Side-chain replacements in a minibinder for an Actinoplanes LuxR-family regulatory protein

Target, a LuxR-family regulatory protein from Actinoplanes, or possibly one domain of it: MNDAFRTAPRRSRPSSELTDREVQVLTLVSHGKTNKQIGAVLYLSPATIHSHLKKVFRKLDANDRAHAVAQAFRAGMLQ

Starting binder, 94 residues: MTEREKWEKLKDEPGGGEEARESLETEREDLIELYEELRDRLSPEERRRFRERLRDMDRALESGDIEEMIEAMAEWADLEEEIMKKLEEEDRAR

Structure prediction before any mutation:
């Protein structure tokens, strides 16, 4: 049950970059959406949204939602 | 609206089956990552429940049946919520 997934990085960037799904979640955070609202848009559970955000905070070295959004804007990951 | 209710709406939408598949694949990834993160805090029974949910997800993906996909996601959401609540209570009791 371990890694049946192929890892196929499209870029030679560090592994700390956000996945497309993580950017999608963070974009909705930047629009003021709650985890429940994000889950309703993406058809995912709020707990799954929370899990994604924990990984995003770690990758961006962010302390909370606002800090993560600011860091993503500085890095050019969000518009 | 309940988690099951939101996914049930996909049955009536054009392209709903593809959306359900994409959501289930994402929830499957989350299950695997959470299992690896929490393995040391899960009882043998809880680990068995995670494996059962993963197996159900794989069956639904193989069948392509939207009803099975919705059921697999709903059952996983219930387990995930239960586990996270239990672990949060453990952390507060420290």
């Amino acid at each position: 049950m371990n890694d049946a997934f192929r890892t196929a990085p499209r870029r030679s960037r560090p592994s700390s970059e956000l996945t497309d799904r993580e950017v999608q979640v963070l974009t909705l955070v930047s629009h003021g959406k709650t985890n429940k609202q994000i889950g309703a848009v993406l058809y995912l559970s709020p707990a799954t949204i929370h899990s994604h955000l924990k990984k995003v905070f770690r990758k961006l070295d962010a302390n909370d939602r606002a800090h993560a959004v600011a860091q993503a804007f500085r890095a050019g990951m969000l518009q | 609206m309940t988690e099951r209710e939101k996914w049930e709406k996909l049955k009536d939408e054009p392209g709903g089956g593809e959306e359900a598949r994409e959501s289930l694949e994402t929830e499957r990834e989350d299950l695997i990552e959470l299992y690896e993160e929490l393995r040391d805090r899960l009882s043998p029974e809880e680990r068995r429940r995670f494996r059962e949910r993963l197996r159900d997800m794989d069956r639904a993906l193989e069948s392509g049946d939207i009803e099975e996909m919705i059921e697999a996601m709903a059952e996983w959401a219930d387990l995930e919520e239960e586990i996270m609540k239990k672990l949060e209570e453990e952390d507060r009791a420290r």

The site centres on the target loop Y43, L44 and S45 and the following helix, which carries T48, S51 and K55. The binder meets it mainly with helices 1 and 2. None of these binders has been made or assayed, and all structures and binding effects are computed. Each design is built on, and compared with, the best so far, called the incumbent.

1. E13D shortens a binder loop residue that only grazes target Y43. Computed binding is essentially unchanged, and the starting design remains the incumbent. The variant cannot be placed reliably on the target, so its contacts offer no explanation.

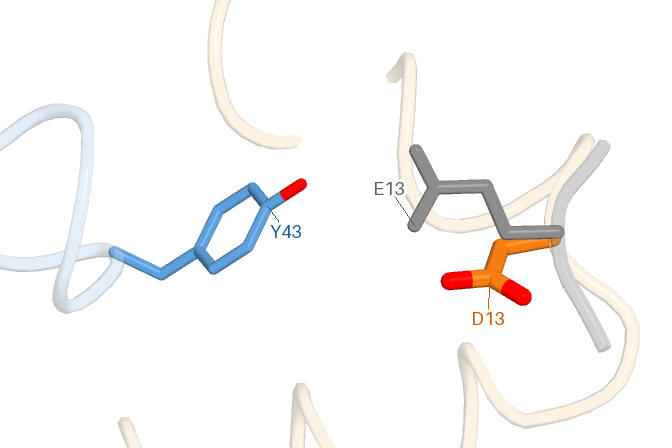
E13D beside target Y43, with the old side chain gray, the new one orange and target residues blue. Only one of the repeated predictions is pictured each time, with dashes for its possible hydrogen bonds; the text follows the consensus of the predictions, so the two can differ.

2. E27I and L54Y come together. In helix 2, E27 lies against target L44 and T48 and hydrogen-bonds to T48 and the S45 backbone; L54, in helix 3, has no lasting target contact. The pair is predicted to diminish binding and is dropped. No dependable pose emerges. Isoleucine cannot make glutamate's hydrogen bonds, a plausible cause, although L54Y may contribute.

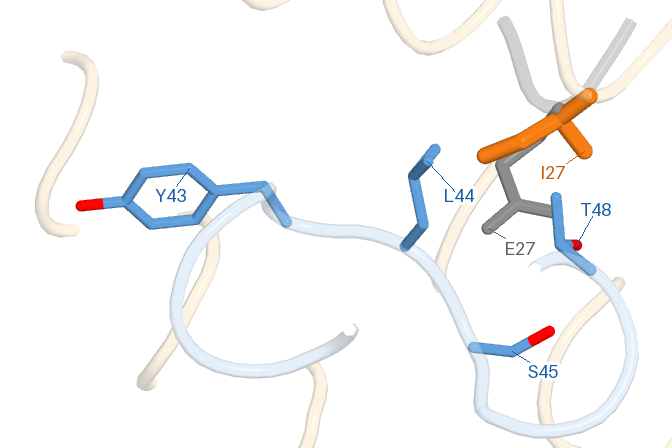
E27I with target Y43, L44, S45 and T48.

3. K6M is paired with D30S. K6, in helix 1, rests on target Y43 and hydrogen-bonds to the backbone of G39 and L44; D30, in helix 2, touches target T48 and hydrogen-bonds to S51. Computed binding goes up sharply, making this design the incumbent. In a shifted pose, M6 nestles against target A40, Y43 and L44, and S30 hydrogen-bonds to target T48. Binder E27 and E33 gain hydrogen bonds to target S45 and S51, respectively. Methionine may suit the nonpolar patch and the small serine may allow closer seating, but their effects are not separated.

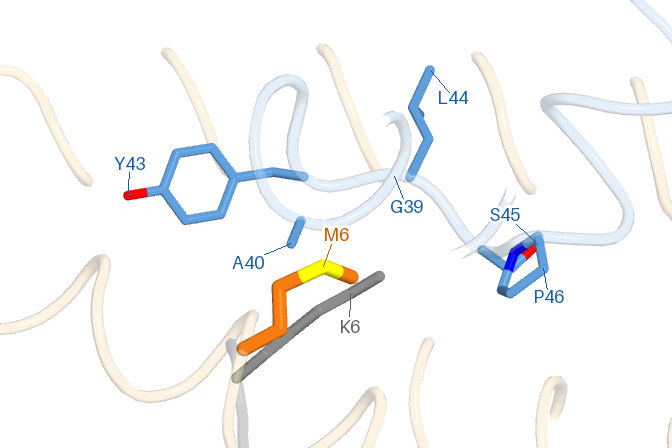
K6M among target G39, A40 and Y43 through P46.

4. E19I replaces a helix 2 glutamate that leans on target Y43. The replacement is predicted to boost binding and is carried forward. I19 keeps the contact, and binder W7 now reaches target S45, although binder E13 loses a hydrogen bond to Y43. A branched hydrocarbon probably makes a better neighbour for the aromatic ring than a carboxylate, which is costly to strip of water.

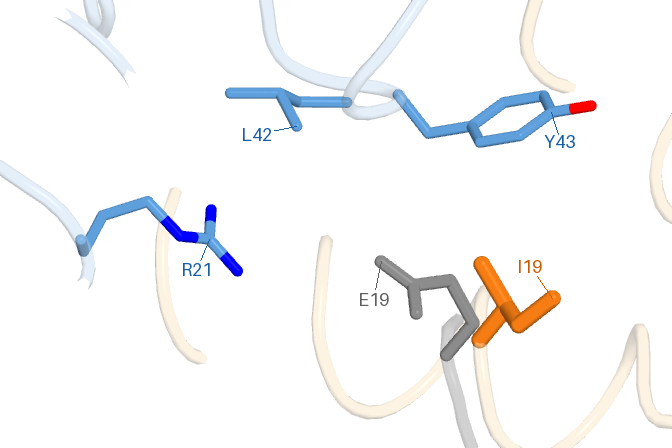
E19I with target R21, L42 and Y43.

5. E27L and E33P both alter helix 2. E27 hydrogen-bonds to target S45 and T48, while E33 hydrogen-bonds to target S51 and forms a salt bridge with K55. Computed binding goes down, and the incumbent stands. L27 merely touches target S45, P33 has no stable partner, and binder W7 loses its hydrogen bond to the target Y43 backbone. Lost polar contacts and proline's tendency to disrupt helices could both be responsible.

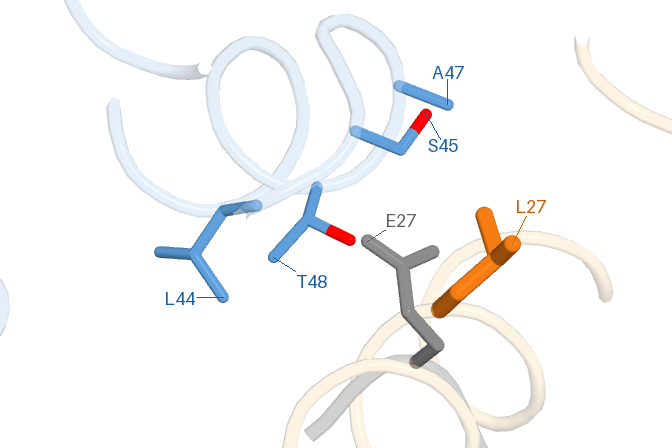
E27L with target L44, S45, A47 and T48.

6. E3Y and S23F introduce aromatic rings. E3, in helix 1, sits against target S45 and P46; S23, in helix 2, hydrogen-bonds to the target Y43 backbone. Together they are predicted to diminish binding greatly, and neither is kept. The bound arrangement is uncertain. Phenylalanine may be too bulky where serine approaches the backbone, but the tyrosine could also interfere.

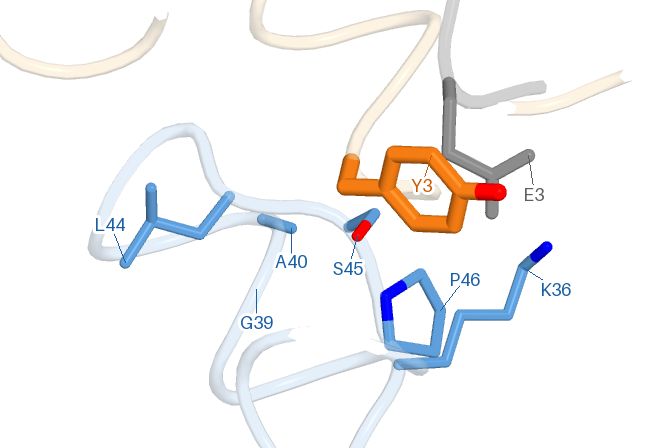
E3Y laid onto the earlier design's pose, near target K36, S45 and P46.

7. E27D removes one methylene from the side chain that hydrogen-bonds to target S45 and T48. Computed binding goes down steeply, so glutamate stays. The variant has no reliable pose. Because this lone replacement preserves charge, reach is the likely problem: aspartate may be too short to meet the same partners.

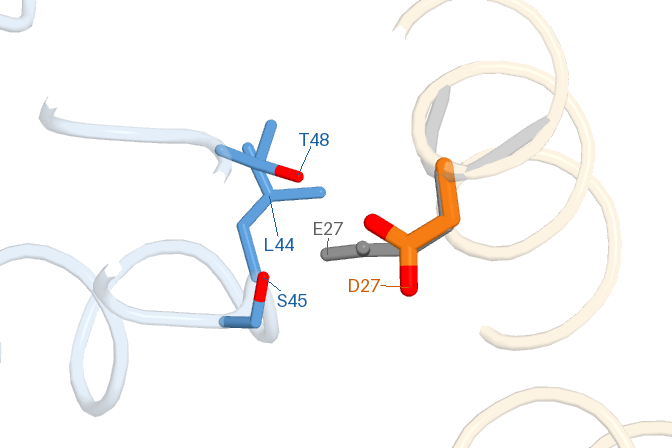
E27D laid onto the earlier design's pose, with target L44, S45 and T48.

8. E33D accompanies E37L in helix 2. E33 engages target S51 and K55, and E37 forms a salt bridge with target K54. Predicted binding holds about level, leaving the incumbent in place. The pose shifts, with D33 bridging to target R10 and K55, binder E29 also pairing with K55, and L37 scarcely reaching K54. The new charge pairs may offset the lost one.

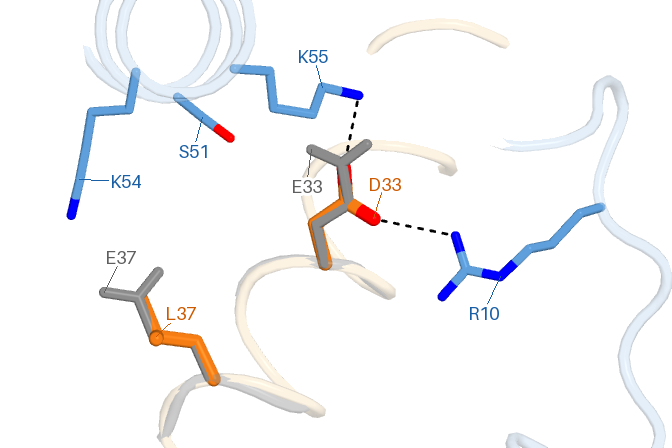
E33D and E37L with target R10, S51, K54 and K55, the old binder laid onto the new pose.

9. L10W is combined with E27L. L10, in helix 1, contacts target Y43, and E27 hydrogen-bonds to target S45 and T48. This design is predicted to diminish binding severely and is set aside. It yields no trustworthy pose. Loss of the glutamate's hydrogen bonds again offers a reason, and tryptophan may add crowding at Y43.

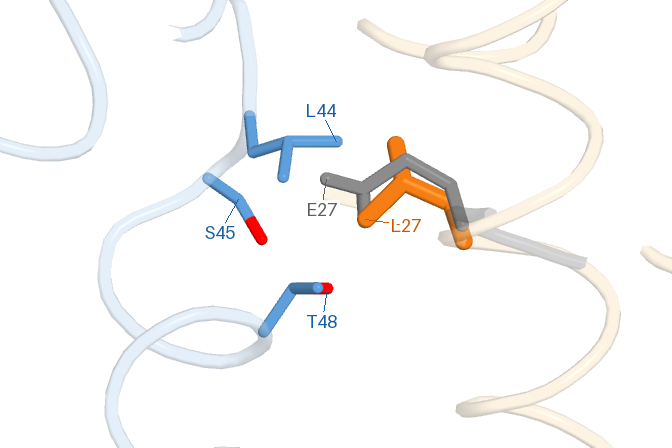
E27L laid onto the earlier design's pose, beside target L44, S45 and T48.

10. W7I replaces the helix 1 tryptophan that covers target Y43, L44 and S45 and hydrogen-bonds to the Y43 backbone. Computed binding goes far down, and W7 is retained. I7 only brushes Y43, and binder M6 loses touch with target L44. Isoleucine is hydrophobic but apparently cannot substitute for a broad ring across this loop.

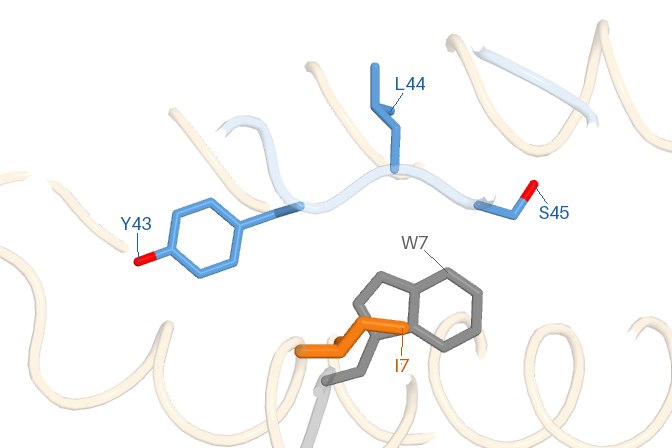
W7I with target Y43, L44 and S45.

11. E33D returns, now with E80S. E33 bonds to target S51 and K55; E80, in helix 4, rests on target A47. Computed binding goes up, and both replacements enter the incumbent. The pose shifts: D33 forms salt bridges with target R10 and K55, while S80 hardly meets A47. Binder E3 gains a salt bridge to target K36, and binder R28 a hydrogen bond to the target P9 backbone. The shorter side chains may permit a better fit, though neither is tested alone.

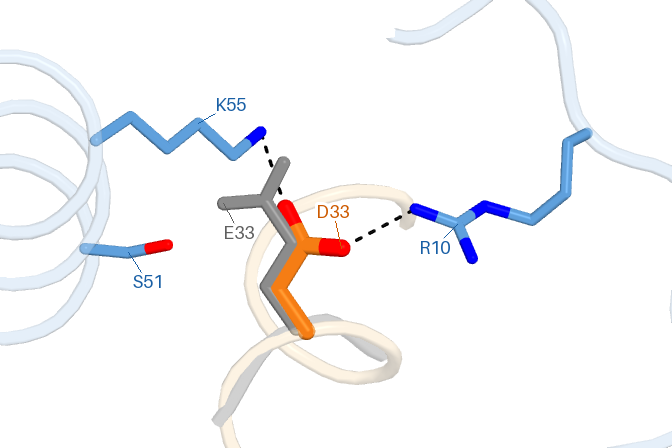
E33D with target R10, S51 and K55, the old binder laid onto the new pose.

12. W7F comes with E29G. W7 spans target Y43 to S45, while E29, in helix 2, lies along target R10 and R11, with a salt bridge to the former and a hydrogen bond to the latter's backbone. Little changes in computed binding, and the incumbent stays. F7 still covers Y43 and L44, without the hydrogen bond, and G29 makes no persistent contact. This suggests that aromatic packing matters more at position 7 than hydrogen bonding does.

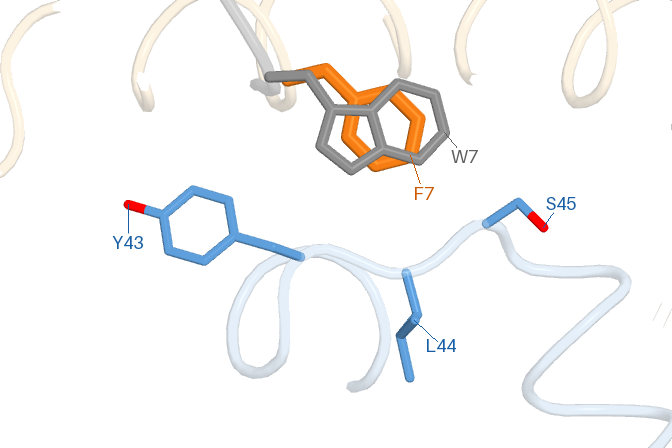
W7F with target Y43, L44 and S45.

13. S23M and E27V make two helix 2 positions nonpolar. S23 hydrogen-bonds to the target Y43 backbone; E27 touches target L44 and hydrogen-bonds to S45 and T48. The combination is predicted to diminish binding greatly and is discarded. No pose can be assigned with confidence. Losing these hydrogen bonds is a likely cause, though each replacement's share is unknown.

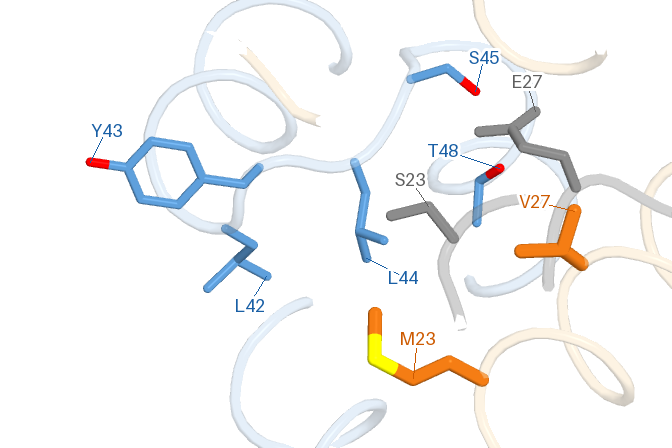
E27V and S23M with target L42 through S45 and T48.

14. L31S and D33V change helix 2 where L31 touches target F5 and D33 pairs with target R10 and K55. Computed binding goes down, so neither is adopted. S31 loses hold of F5, V33 meets K55 without a complementary charge, and binder E29 lets go of R10. These losses seem to outweigh a new hydrogen bond from binder S30 to target S51.

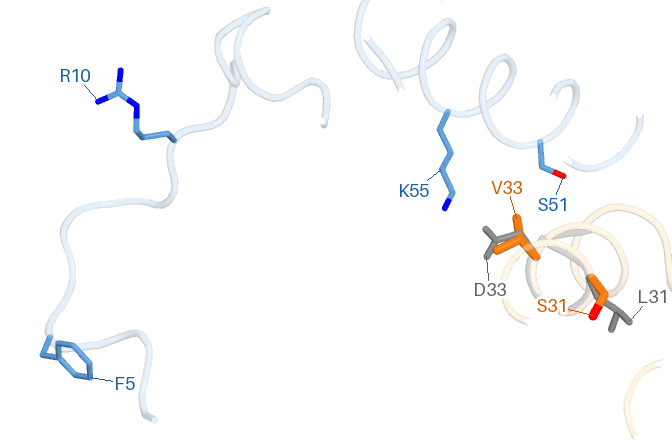
D33V and L31S with target F5, R10, S51 and K55.

15. W7S is joined by R51M. W7 lies over target Y43 to S45, and R51, in binder helix 3, contacts target F5. Computed binding goes down heavily, and the incumbent is unchanged. M51 preserves the F5 contact, but S7 has no steady partner. Binder M1 and E3 lose their bonds to target K36, and M6 leaves target L44. Given the result for W7I, the missing ring is the likelier cause.

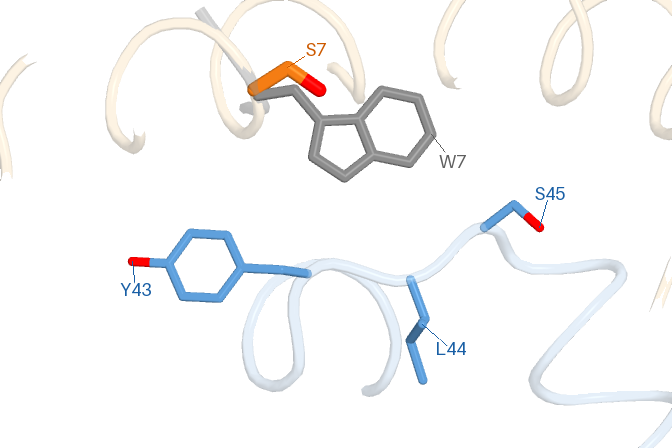
W7S with target Y43, L44 and S45.

16. E25A trims a helix 2 glutamate that forms a salt bridge with target R11. Predicted binding stays much the same, and the replacement is not kept. A25 only skims R11, and binder I32 and R39 lose contacts with target F5 and D3, respectively. The E25 bridge probably contributes little, as is common for ion pairs exposed to water.

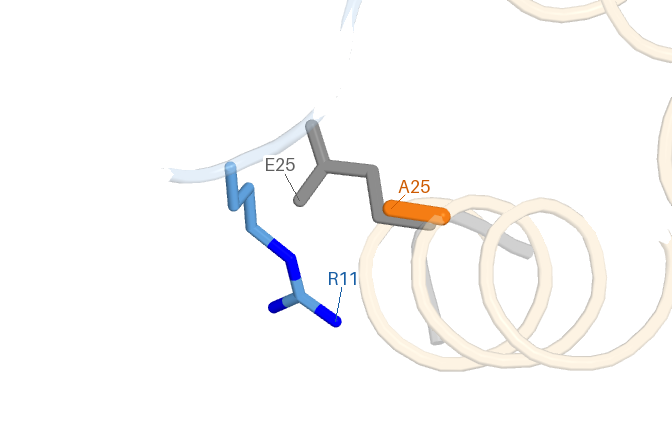
E25A beside target R11.

The best overall is design 11, which carries K6M, E19I, D30S, E33D and E80S and is predicted to bind far better than the start, with a confidently modelled interface: MTEREMWEKLKDEPGGGEIARESLETERESLIDLYEELRDRLSPEERRRFRERLRDMDRALESGDIEEMIEAMAEWADLSEEIMKKLEEEDRAR

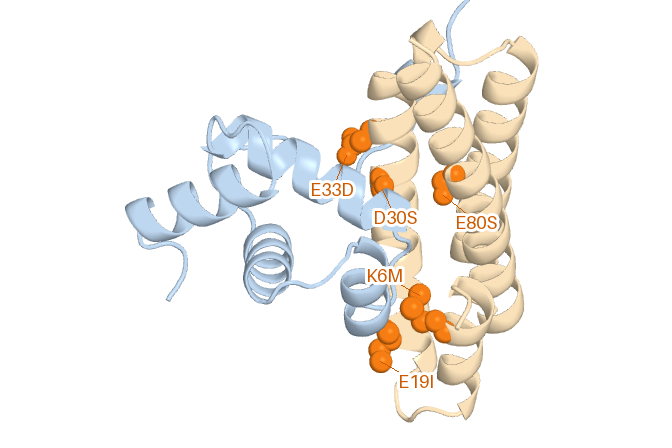
The final complex, with the target pale blue, the binder pale orange and side chains that differ from the start as orange spheres.

For this target, the predictions favor a nonpolar cluster around Y43 and L44, made of binder M6, L10, I19 and an aromatic residue at position 7, where isoleucine and serine fare poorly. They also favor glutamate at binder position 27, reaching target S45 and T48: every design that shortens it or makes it nonpolar has weaker computed binding.

Evidence from paired replacements is less direct. It favors serine at binder positions 23, 30 and 80, leucine at 31 against target F5, and an acid at 33 facing target R10 and K55. It argues against bulk at 23 and against proline or valine at 33. The salt bridges from binder E25 and E29 appear dispensable, so the predictions give priority to the packing and hydrogen bonds along target Y43 to T48.